# Substitutions in an antibody against an AlpA family regulator

A leucine on a helix near the target's C terminus sits amid the antibody's heavy-chain contacts, with one residue reaching its backbone and several gathered against it. The target is an AlpA family transcriptional regulator from Burkholderiales, and the binder is an antibody Fv. All structures and binding effects here are computed estimates, untested by experiment.

Target sequence: MNPPTQITYPAGALLRVSQICRNTKTGQPGLLPINRATWYKWIAAGRVPEGRKLGEKTTVWPIEQVLNIGHAADA

Starting antibody: VH: EVKLEESGGGLVQPGGSLKLSCAASGFTLSDNNLSWVRQTPDKRLELVAATFVLANYLYYPDSVKGRFTISRDRAKNTLYLQMSSLKSEDTAMYYCTRIRFPGTNESSYWGQGTLVTVSA VL: DIVMTQSQKFMSTSVGDRVTVTCKASQNVYNAVAWYQQKPGQSPKGLIYSAKRRYSGVPDRFIGSGSGTDFTLTISNVQSGDLAEYFCQQQWILPFTFGAGTKLELK

Co-folded model of the target and the binder:
């Protein structure tokens, strides 16, 4: 089984956590097979940069910060 | 122990081609983000190719796009850089690097480098 | 492309001193900055990632600082083995660009 995996975003594209992470309540996939809790744990630990804020409640990361993850690690 | 070892550098005429190899040991190459970085004689460093595990995403800067191709051979645990239409400004030491995985404390590793000289 | 500027090409120091190498990004790169050490005849070695975090095995005297556009690498208690060239790199957006380097020399 070799499903195609494509990233259609160009270099520098800005992504929200809902595009990056799996939604564990709905099962909706993200670019990474990790959940939001893991993503924010890495940010709190300083392993992933804090995102760019585009308003009071909207935080985004460039695709490169997702690409830098490589394959998923469990929490 | 993580080790990267480059080879395949040499002297080539402008317009020529060369294929660099980077043998990896101590980790599975296909599970890691990898890049080629060159250091020109003036010591400046430039990323010239990257391959990311996620979606096999590839990146080339405009300076080499269309002339350089990064690839990997899973069976040999080896990364390649195919270079064509070489120019004098491509003269540099070429390093293979492993890009840090944020979920670990491991360093990004660099090989010893292989020298490419493009001269008439 | 994001330009990383290391305005000091050379810095003179003495063993035991404290020295600070600076790096400025042409736009906000948050904390996505790495620092590398390159000794003569050797390949670069990673020292710092995410602006402030040391790689495993890097001595505590190497201290990264900064965020946004202004970054520093401070070497306290300089030792003769620290006489090398130091490069910053932004890792925020591709291409991940490097500064031109700062060479640390003995007075």
């Amino acid at each position: 089984m070799n499903p195609p995996t494509q990233i259609t975003y160009p270099a520098g594209a800005l992504l929200r956590v809902s595009q990056i992470c799996r939604n564990t309540k709905t099962g909706q996939p993200g670019l990474l097979p990790i959940n939001r809790a893991t993503w924010y744990k890495w940010i709190a630990a300083g392993r992933v940069p804090e995102g760019r804020k585009l308003g009071e409640k909207t935080t985004v990361w460039p695709i490169e910060q997702v690409l830098n993850i490589g394959h998923a690690a469990d929490a | 122990e993580v080790k990267l070892e480059e080879s395949g550098g040499g002297l080539v005429q402008p317009g020529g081609s060369l294929k660099l190899s980077c043998a990896a040991s101590g980790f599975t190459l296909s599970d890691n983000n990898l890049s080629w970085v060159r250091q020109t004689p003036d010591k400046r460093l430039e990323l010239v190719a990257a391959t990311f595990v996620l979606a096999n995403y590839l990146y080339y800067p405009d300076s080499v796009k269309g002339r350089f191709t990064i690839s990997r051979d899973r069976a040999k645990n080896t990364l390649y850089l195919q270079m064509s239409s070489l120019k004098s400004e491509d003269t540099a030491m070429y390093y293979c690097t492993r890009i840090r995985f944020p979920g670990t404390n491991e360093s990004s590793y660099w090989g010893q480098g292989t020298l490419v000289t493009v001269s008439a | 492309d994001i330009v990383m500027t290391q305005s000091q090409k050379f810095m003179s120091t003495s063993v035991g001193d404290r020295v600070t190498v600076t790096c400025k990004a042409s736009q906000n790169v948050y904390n996505a900055v790495a620092w590398y050490q390159q000794k003569p005849g050797q390949s670069p070695k990673g020292l710092i990632y995410s602006a402030k975090r040391r790689y495993s095995g890097v001595p505590d005297r190497f201290i990264g600082s900064g965020s946004g556009t202004d970054f520093t690498l401070t070497i306290s208690n300089v030792q003769s083995g620290d006489l090398a060239e130091y490069f910053c790199q932004q890792q925020w957006i591709l291409p991940f660009t490097f500064g031109a380097g700062t060479k640390l020399e003995l007075k």

Numbering is sequential along each chain. Antibody residues are labelled heavy or light, and all others belong to the target. Each trial is compared with the parent, the best design so far, and only improvements carry forward.

## Heavy P102F

Is binding better after heavy P102F, or not?

Prediction: Better, yes. In CDR-H3, heavy Pro102 rests against the target's Arg47, Asn68 and Ile69. Phenylalanine keeps Arg47 and trades the other two for Gln65. Its broad ring probably covers more of the surface between the target's loop and helix. This variant becomes the parent.

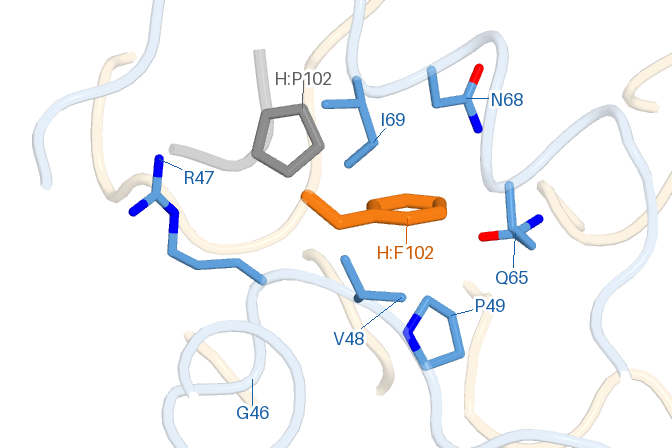
Heavy P102F near Arg47, Gln65, Asn68 and Ile69, with the old side chain gray, the new one orange and target residues blue. Throughout, dashed lines are the polar contacts of just the one model drawn; the discussion ignores those that don't recur across predictions.

## Heavy L54K

Does heavy L54K make this a weaker binder?

Prediction: Yes, much weaker. Heavy Leu54 in CDR-H2 nestles against the target's Val66 and Leu67. With lysine, the complex cannot be modelled reliably, so the new contacts are unknown. Burying a charge against these hydrophobic residues is plausibly costly.

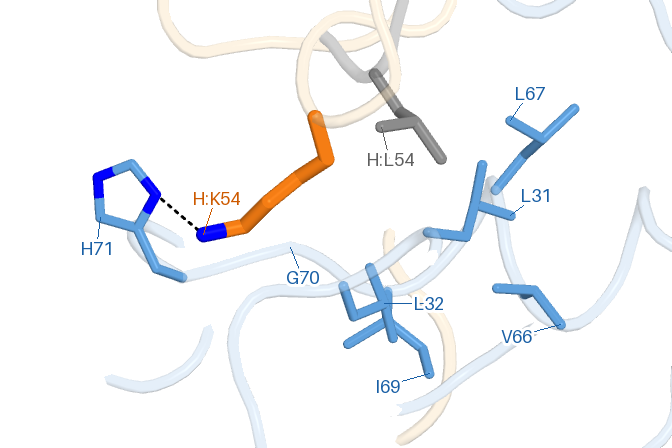
Heavy L54K with the target's Leu32, Val66 and Leu67.

## Light Y30K

What would you expect from light Y30K?

Prediction: Expect weaker binding. Light Tyr30 in CDR-L1 lies against the target's Gly51 and Arg52. Lysine only grazes Glu50 and Gly51, and light Asn31 loses Pro49. The new positive charge forms no salt bridge with Glu50 and may be unwelcome near Arg52.

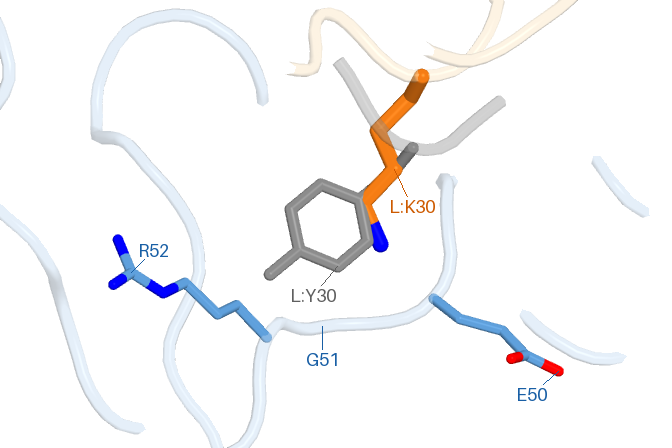
Light Y30K beside the target's Glu50, Gly51 and Arg52.

## Heavy N33L

What does heavy N33L do to the strength of the complex?

Prediction: It weakens it greatly. Heavy Asn33 in CDR-H1 hydrogen-bonds to the backbone of the target's Leu67. Leucine is similar in size, but its side chain cannot make that bond, and no dependable binding arrangement emerges. The amide appears to be an anchor.

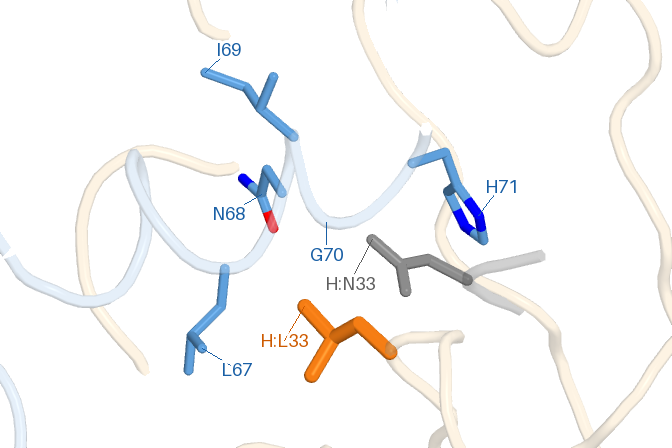
Heavy N33L beside the target's Leu67 and Asn68.

## Heavy V53I/L54V

How does heavy V53I/L54V affect recognition of the target?

Prediction: Recognition suffers. In CDR-H2, heavy Val53 brushes the target's Gly70, whereas isoleucine finds no lasting contact. Heavy Val54 keeps Leu67 but exchanges Val66 for Leu32. Heavy Tyr57 gains Ile63, while light Tyr30 loses Arg52 and light Asn31 loses Pro49. The whole fit may shift, though neither substitution can be blamed alone.

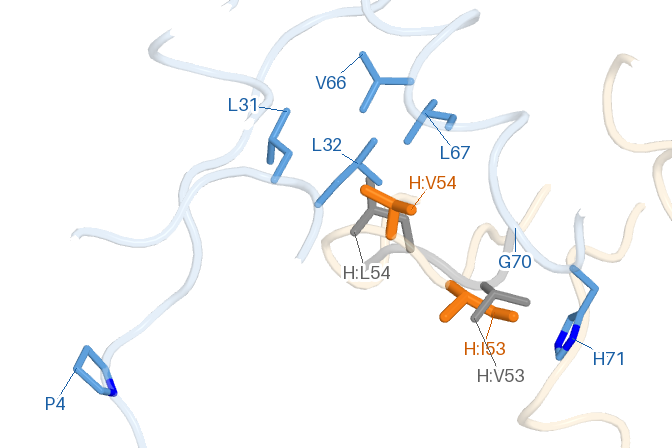
Heavy V53I/L54V with the target's Leu32, Val66, Leu67 and Gly70.

## Light F96L

Claim: light F96L binds better than the parent. Agree or disagree?

Prediction: Disagree; it binds worse. Light Phe96 in CDR-L3 leans on Glu64 and Asn68 of the target's helix, and leucine seems too short to hold either. Light Asn31 also loses Pro49. New heavy-chain contacts with Thr5, Leu32 and Asn68 apparently fail to compensate.

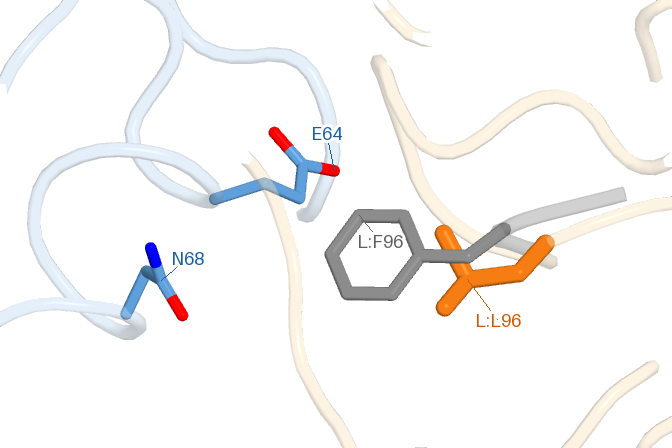
Light F96L facing the target's Glu64 and Asn68.

## Light L94I

Does binding improve after light L94I, or not?

Prediction: No, it is worse. Light Leu94 in CDR-L3 touches the target's Glu64 and hydrogen-bonds to it through its own backbone. Isoleucine touches Glu64 and Ala11 but loses the bond. Branching nearer the backbone may disturb the loop's geometry.

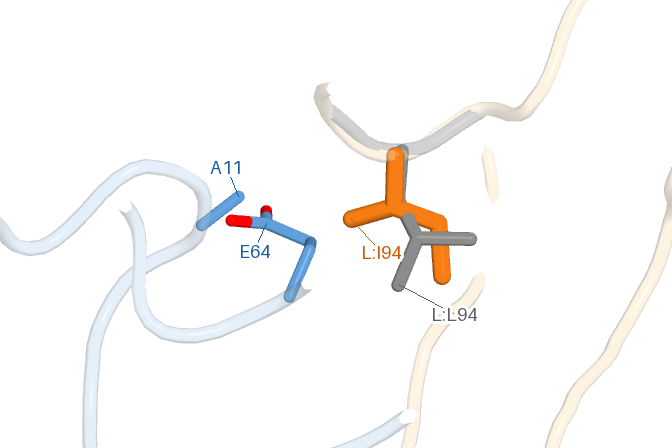
Light L94I with the target's Ala11 and Glu64.

## Light Y30Q

Is the antibody a weaker binder with light Y30Q?

Prediction: Not weaker; stronger, in fact. Light Tyr30 simply rests on the target's Gly51 and Arg52. Glutamine keeps Arg52 and adds hydrogen bonds to the backbone of Glu50 and Gly51. A neutral amide seems to suit this loop's polar backbone better than a ring or lysine's charge. This variant becomes the parent.

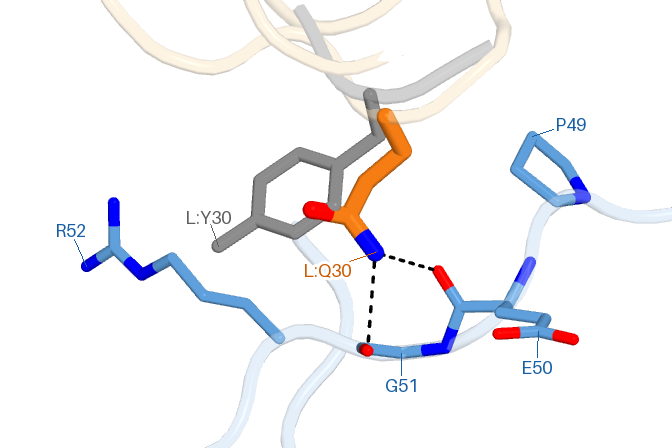
Light Y30Q along the target's Glu50, Gly51 and Arg52.

## Light A32V/F96Y

What would you expect if light A32V/F96Y is applied?

Prediction: Expect stronger binding. In CDR-L1, light Ala32 hardly reaches the target's Pro49, while valine sits against it. Light Tyr96 preserves the ring's contact with Glu64 and adds a hydrogen bond to Asn68. Light Arg53 loses Gly46 and its bond to the backbone of Ala45. Either the added packing or the new bond could explain the gain, so both substitutions share the credit and carry forward.

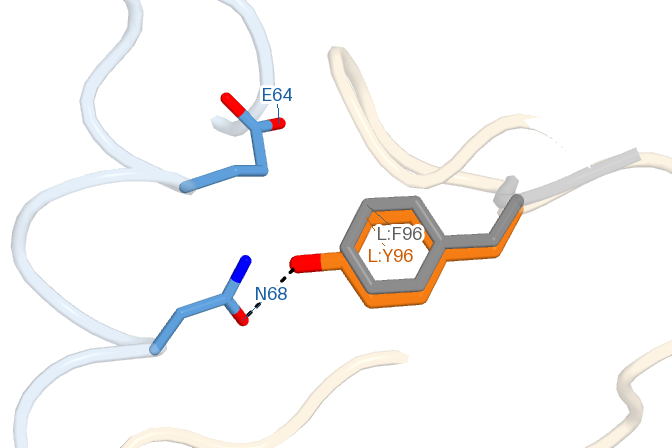
Light F96Y facing the target's Glu64 and Asn68.

## Light I93W

What does light I93W do to the complex?

Prediction: It weakens it sharply. Light Ile93 in CDR-L3 fits against the target's Pro62 and Glu64. Tryptophan keeps Pro62 and reaches Gly12 and Leu14, but both it and light Tyr96 lose Glu64. The bulky ring may lever the loop away from the helix.

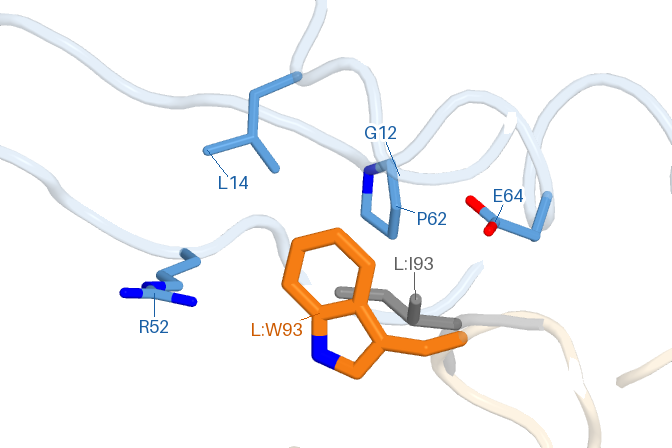
Light I93W among the target's Gly12, Leu14, Pro62 and Glu64.

## Heavy G103K/T104N

What is the effect of heavy G103K/T104N on recognition?

Prediction: Recognition looks essentially the same. In CDR-H3, heavy Gly103 skims the target's Gly46 and Arg47, while lysine forms a salt bridge with Asp74. Heavy position 104 has no stable contact either way, and heavy Phe102 loses Val48. A bridge to the target's tail may be worth little, or the lost packing may cancel it. The parent stays.

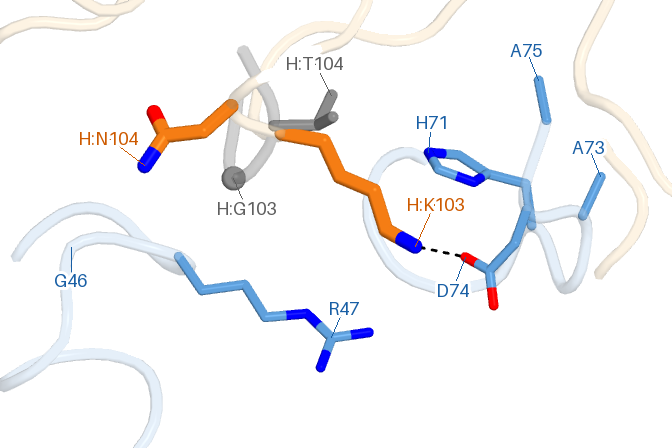
Heavy G103K/T104N with the target's Gly46, Arg47 and Asp74.

## Heavy F102L

Claim: heavy F102L is a better binder than the parent. Agree or disagree?

Prediction: Disagree; it binds worse. In the current parent, heavy Phe102 covers the target's Val48 and Pro49. Leucine keeps Val48, touches Asn68 and Ile69, and makes a backbone-to-backbone hydrogen bond with Asn68, but gives up Pro49. Heavy Phe101 gains Gly70. Since phenylalanine outperforms both proline and leucine in the models, the ring's shape probably matters more than these additions.

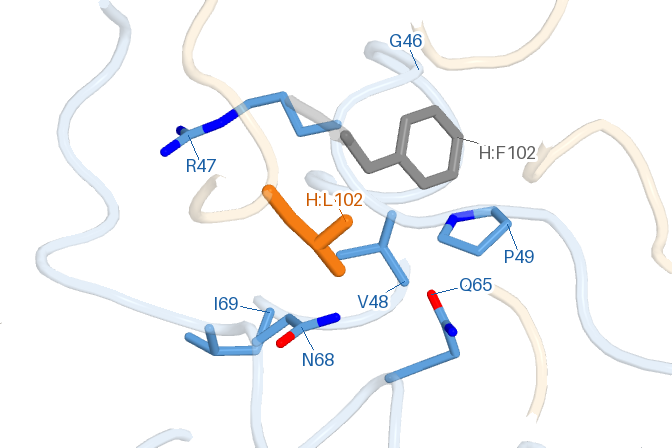
Heavy F102L with the target's Val48, Pro49, Asn68 and Ile69.

## Heavy A55L

Is binding better after heavy A55L, or not?

Prediction: Not better; about unchanged. Heavy Ala55 in CDR-H2 touches the target's Gln6 and Ile7, whereas leucine meets Tyr9 and Leu31. Heavy Leu54 and Tyr57 both lose Ile7, while contacts with Tyr9, Gly12 and His71 appear elsewhere. The N-terminal stretch seems to rearrange, trading one set of contacts for another. The parent stays.

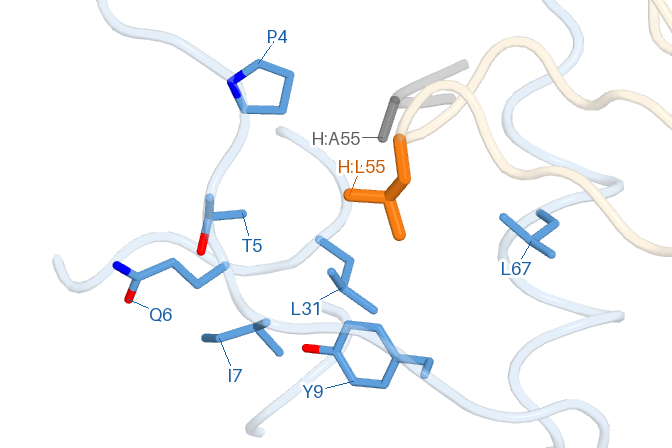
Heavy A55L near the target's Gln6, Ile7, Tyr9 and Leu31.

## Heavy Y57F

Does heavy Y57F make the antibody bind more weakly?

Prediction: Yes, more weakly. Heavy Tyr57 in CDR-H2 lies on the target's Ile7 and Leu67 and hydrogen-bonds to the backbone of Tyr9 and Ala11. Phenylalanine keeps the packing and touches Ala11, but the bonds disappear. Elsewhere, light Ile93 loses Glu64 and light Gln30 gains Arg52. The hydroxyl probably helps fasten the target's N-terminal stretch.

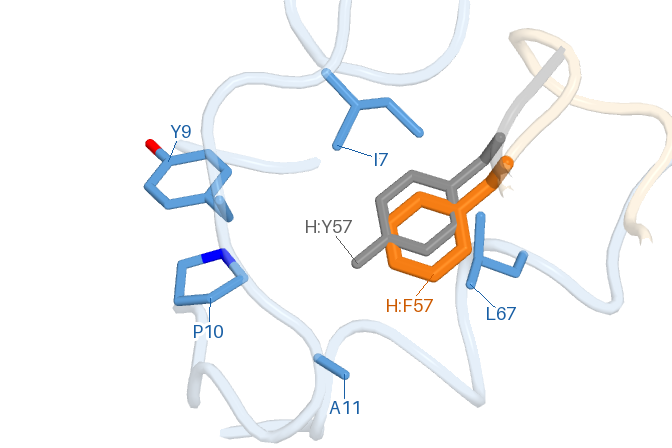
Heavy Y57F with the target's Ile7, Tyr9, Ala11 and Leu67.

## Heavy A55N

What would you expect from heavy A55N?

Prediction: Expect weaker binding. Heavy Ala55 contacts the target's Gln6 and Ile7, but asparagine only brushes Gln6, although light Gln30 gains Arg52. Because the larger leucine is tolerated, the likelier problem is a polar amide with no hydrogen-bond partner on the target.

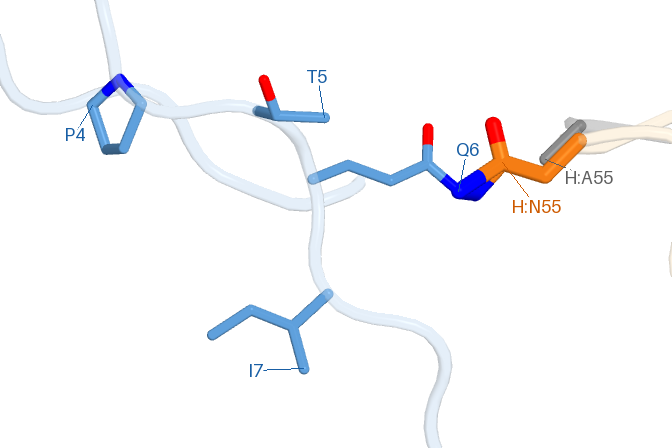
Heavy A55N beside the target's Gln6 and Ile7.

## Heavy R100A

What does heavy R100A do to binding strength?

Prediction: Nothing notable. Neither arginine nor alanine at this CDR-H3 position holds a persistent target contact, which probably explains the tolerance. Heavy Phe101 gains Gly70 and light Ile93 gains Gly12, without evident benefit. The parent stays.

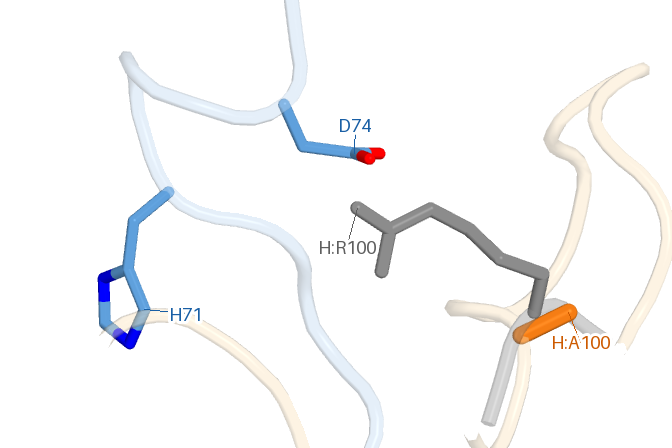
Heavy R100A with the target's His71 and Asp74.

## Heavy T104N, light Q91T

How do heavy T104N and light Q91T together affect recognition?

Prediction: It looks much the same. Heavy position 104 again has no consistent target contact. In CDR-L3, light Gln91 hydrogen-bonds to the target's Gln65 through its own backbone, and threonine does likewise, so the side chain seems to matter little. The parent stays.

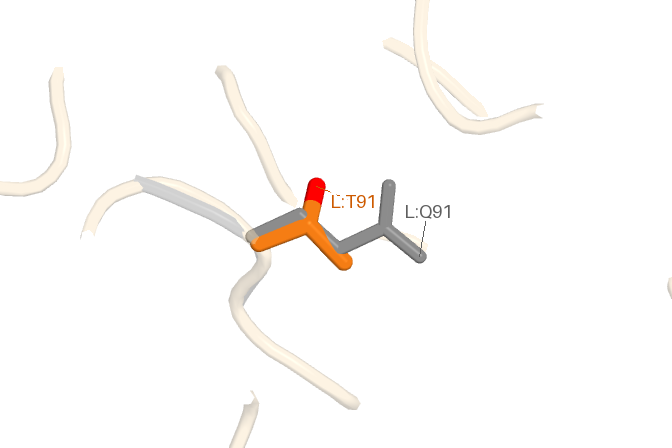
Light Q91T, with no target residue close enough to be drawn.

## The resulting design

The best design carries heavy P102F and light Y30Q/A32V/F96Y. It is predicted to bind far better than the starting antibody, and its interface is modelled with confidence.

Final antibody: VH: EVKLEESGGGLVQPGGSLKLSCAASGFTLSDNNLSWVRQTPDKRLELVAATFVLANYLYYPDSVKGRFTISRDRAKNTLYLQMSSLKSEDTAMYYCTRIRFFGTNESSYWGQGTLVTVSA VL: DIVMTQSQKFMSTSVGDRVTVTCKASQNVQNVVAWYQQKPGQSPKGLIYSAKRRYSGVPDRFIGSGSGTDFTLTISNVQSGDLAEYFCQQQWILPYTFGAGTKLELK

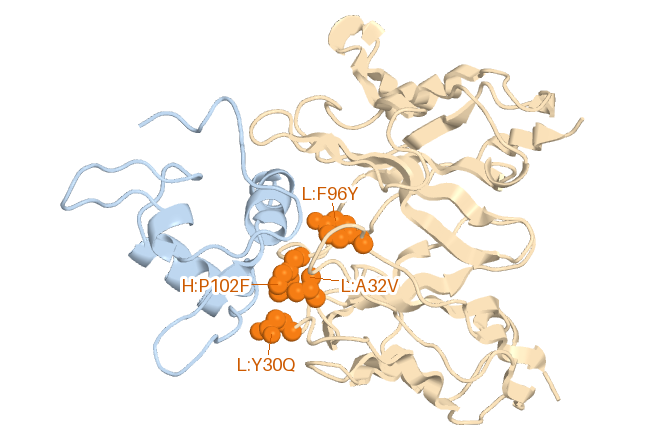
The whole final complex, with the target pale blue, the antibody pale orange and side chains that differ from the start as orange spheres.

## What this target wants

Around the target's Leu67 and Ile7, the predictions favor hydrophobic packing secured by hydrogen bonds to the target's backbone. That means an amide at heavy Asn33, a nonpolar side chain at heavy Leu54, and both ring and hydroxyl at heavy Tyr57. Heavy Phe52 also rests on Leu67, though it is never varied.

Along the loop from Val48 to Arg52, they favor an aromatic ring at heavy 102 and a neutral amide at light 30. Near Pro62, Glu64, Gln65 and Asn68, they favor keeping light Ile93 and Leu94 beside the unvaried light Trp92, with CDR-L3's backbone hydrogen bonds intact. Light Tyr96 against the helix and light Val32 against Pro49 are supported as a pair.

The predictions argue against lysine at heavy 54 or light 30, leucine at heavy 33, heavy 102 or light 96, asparagine at heavy 55, tryptophan at light 93, and branching near the backbone at light 94. The substitutions tried at heavy 100, 103 and 104 and light 91 offer no predicted advantage.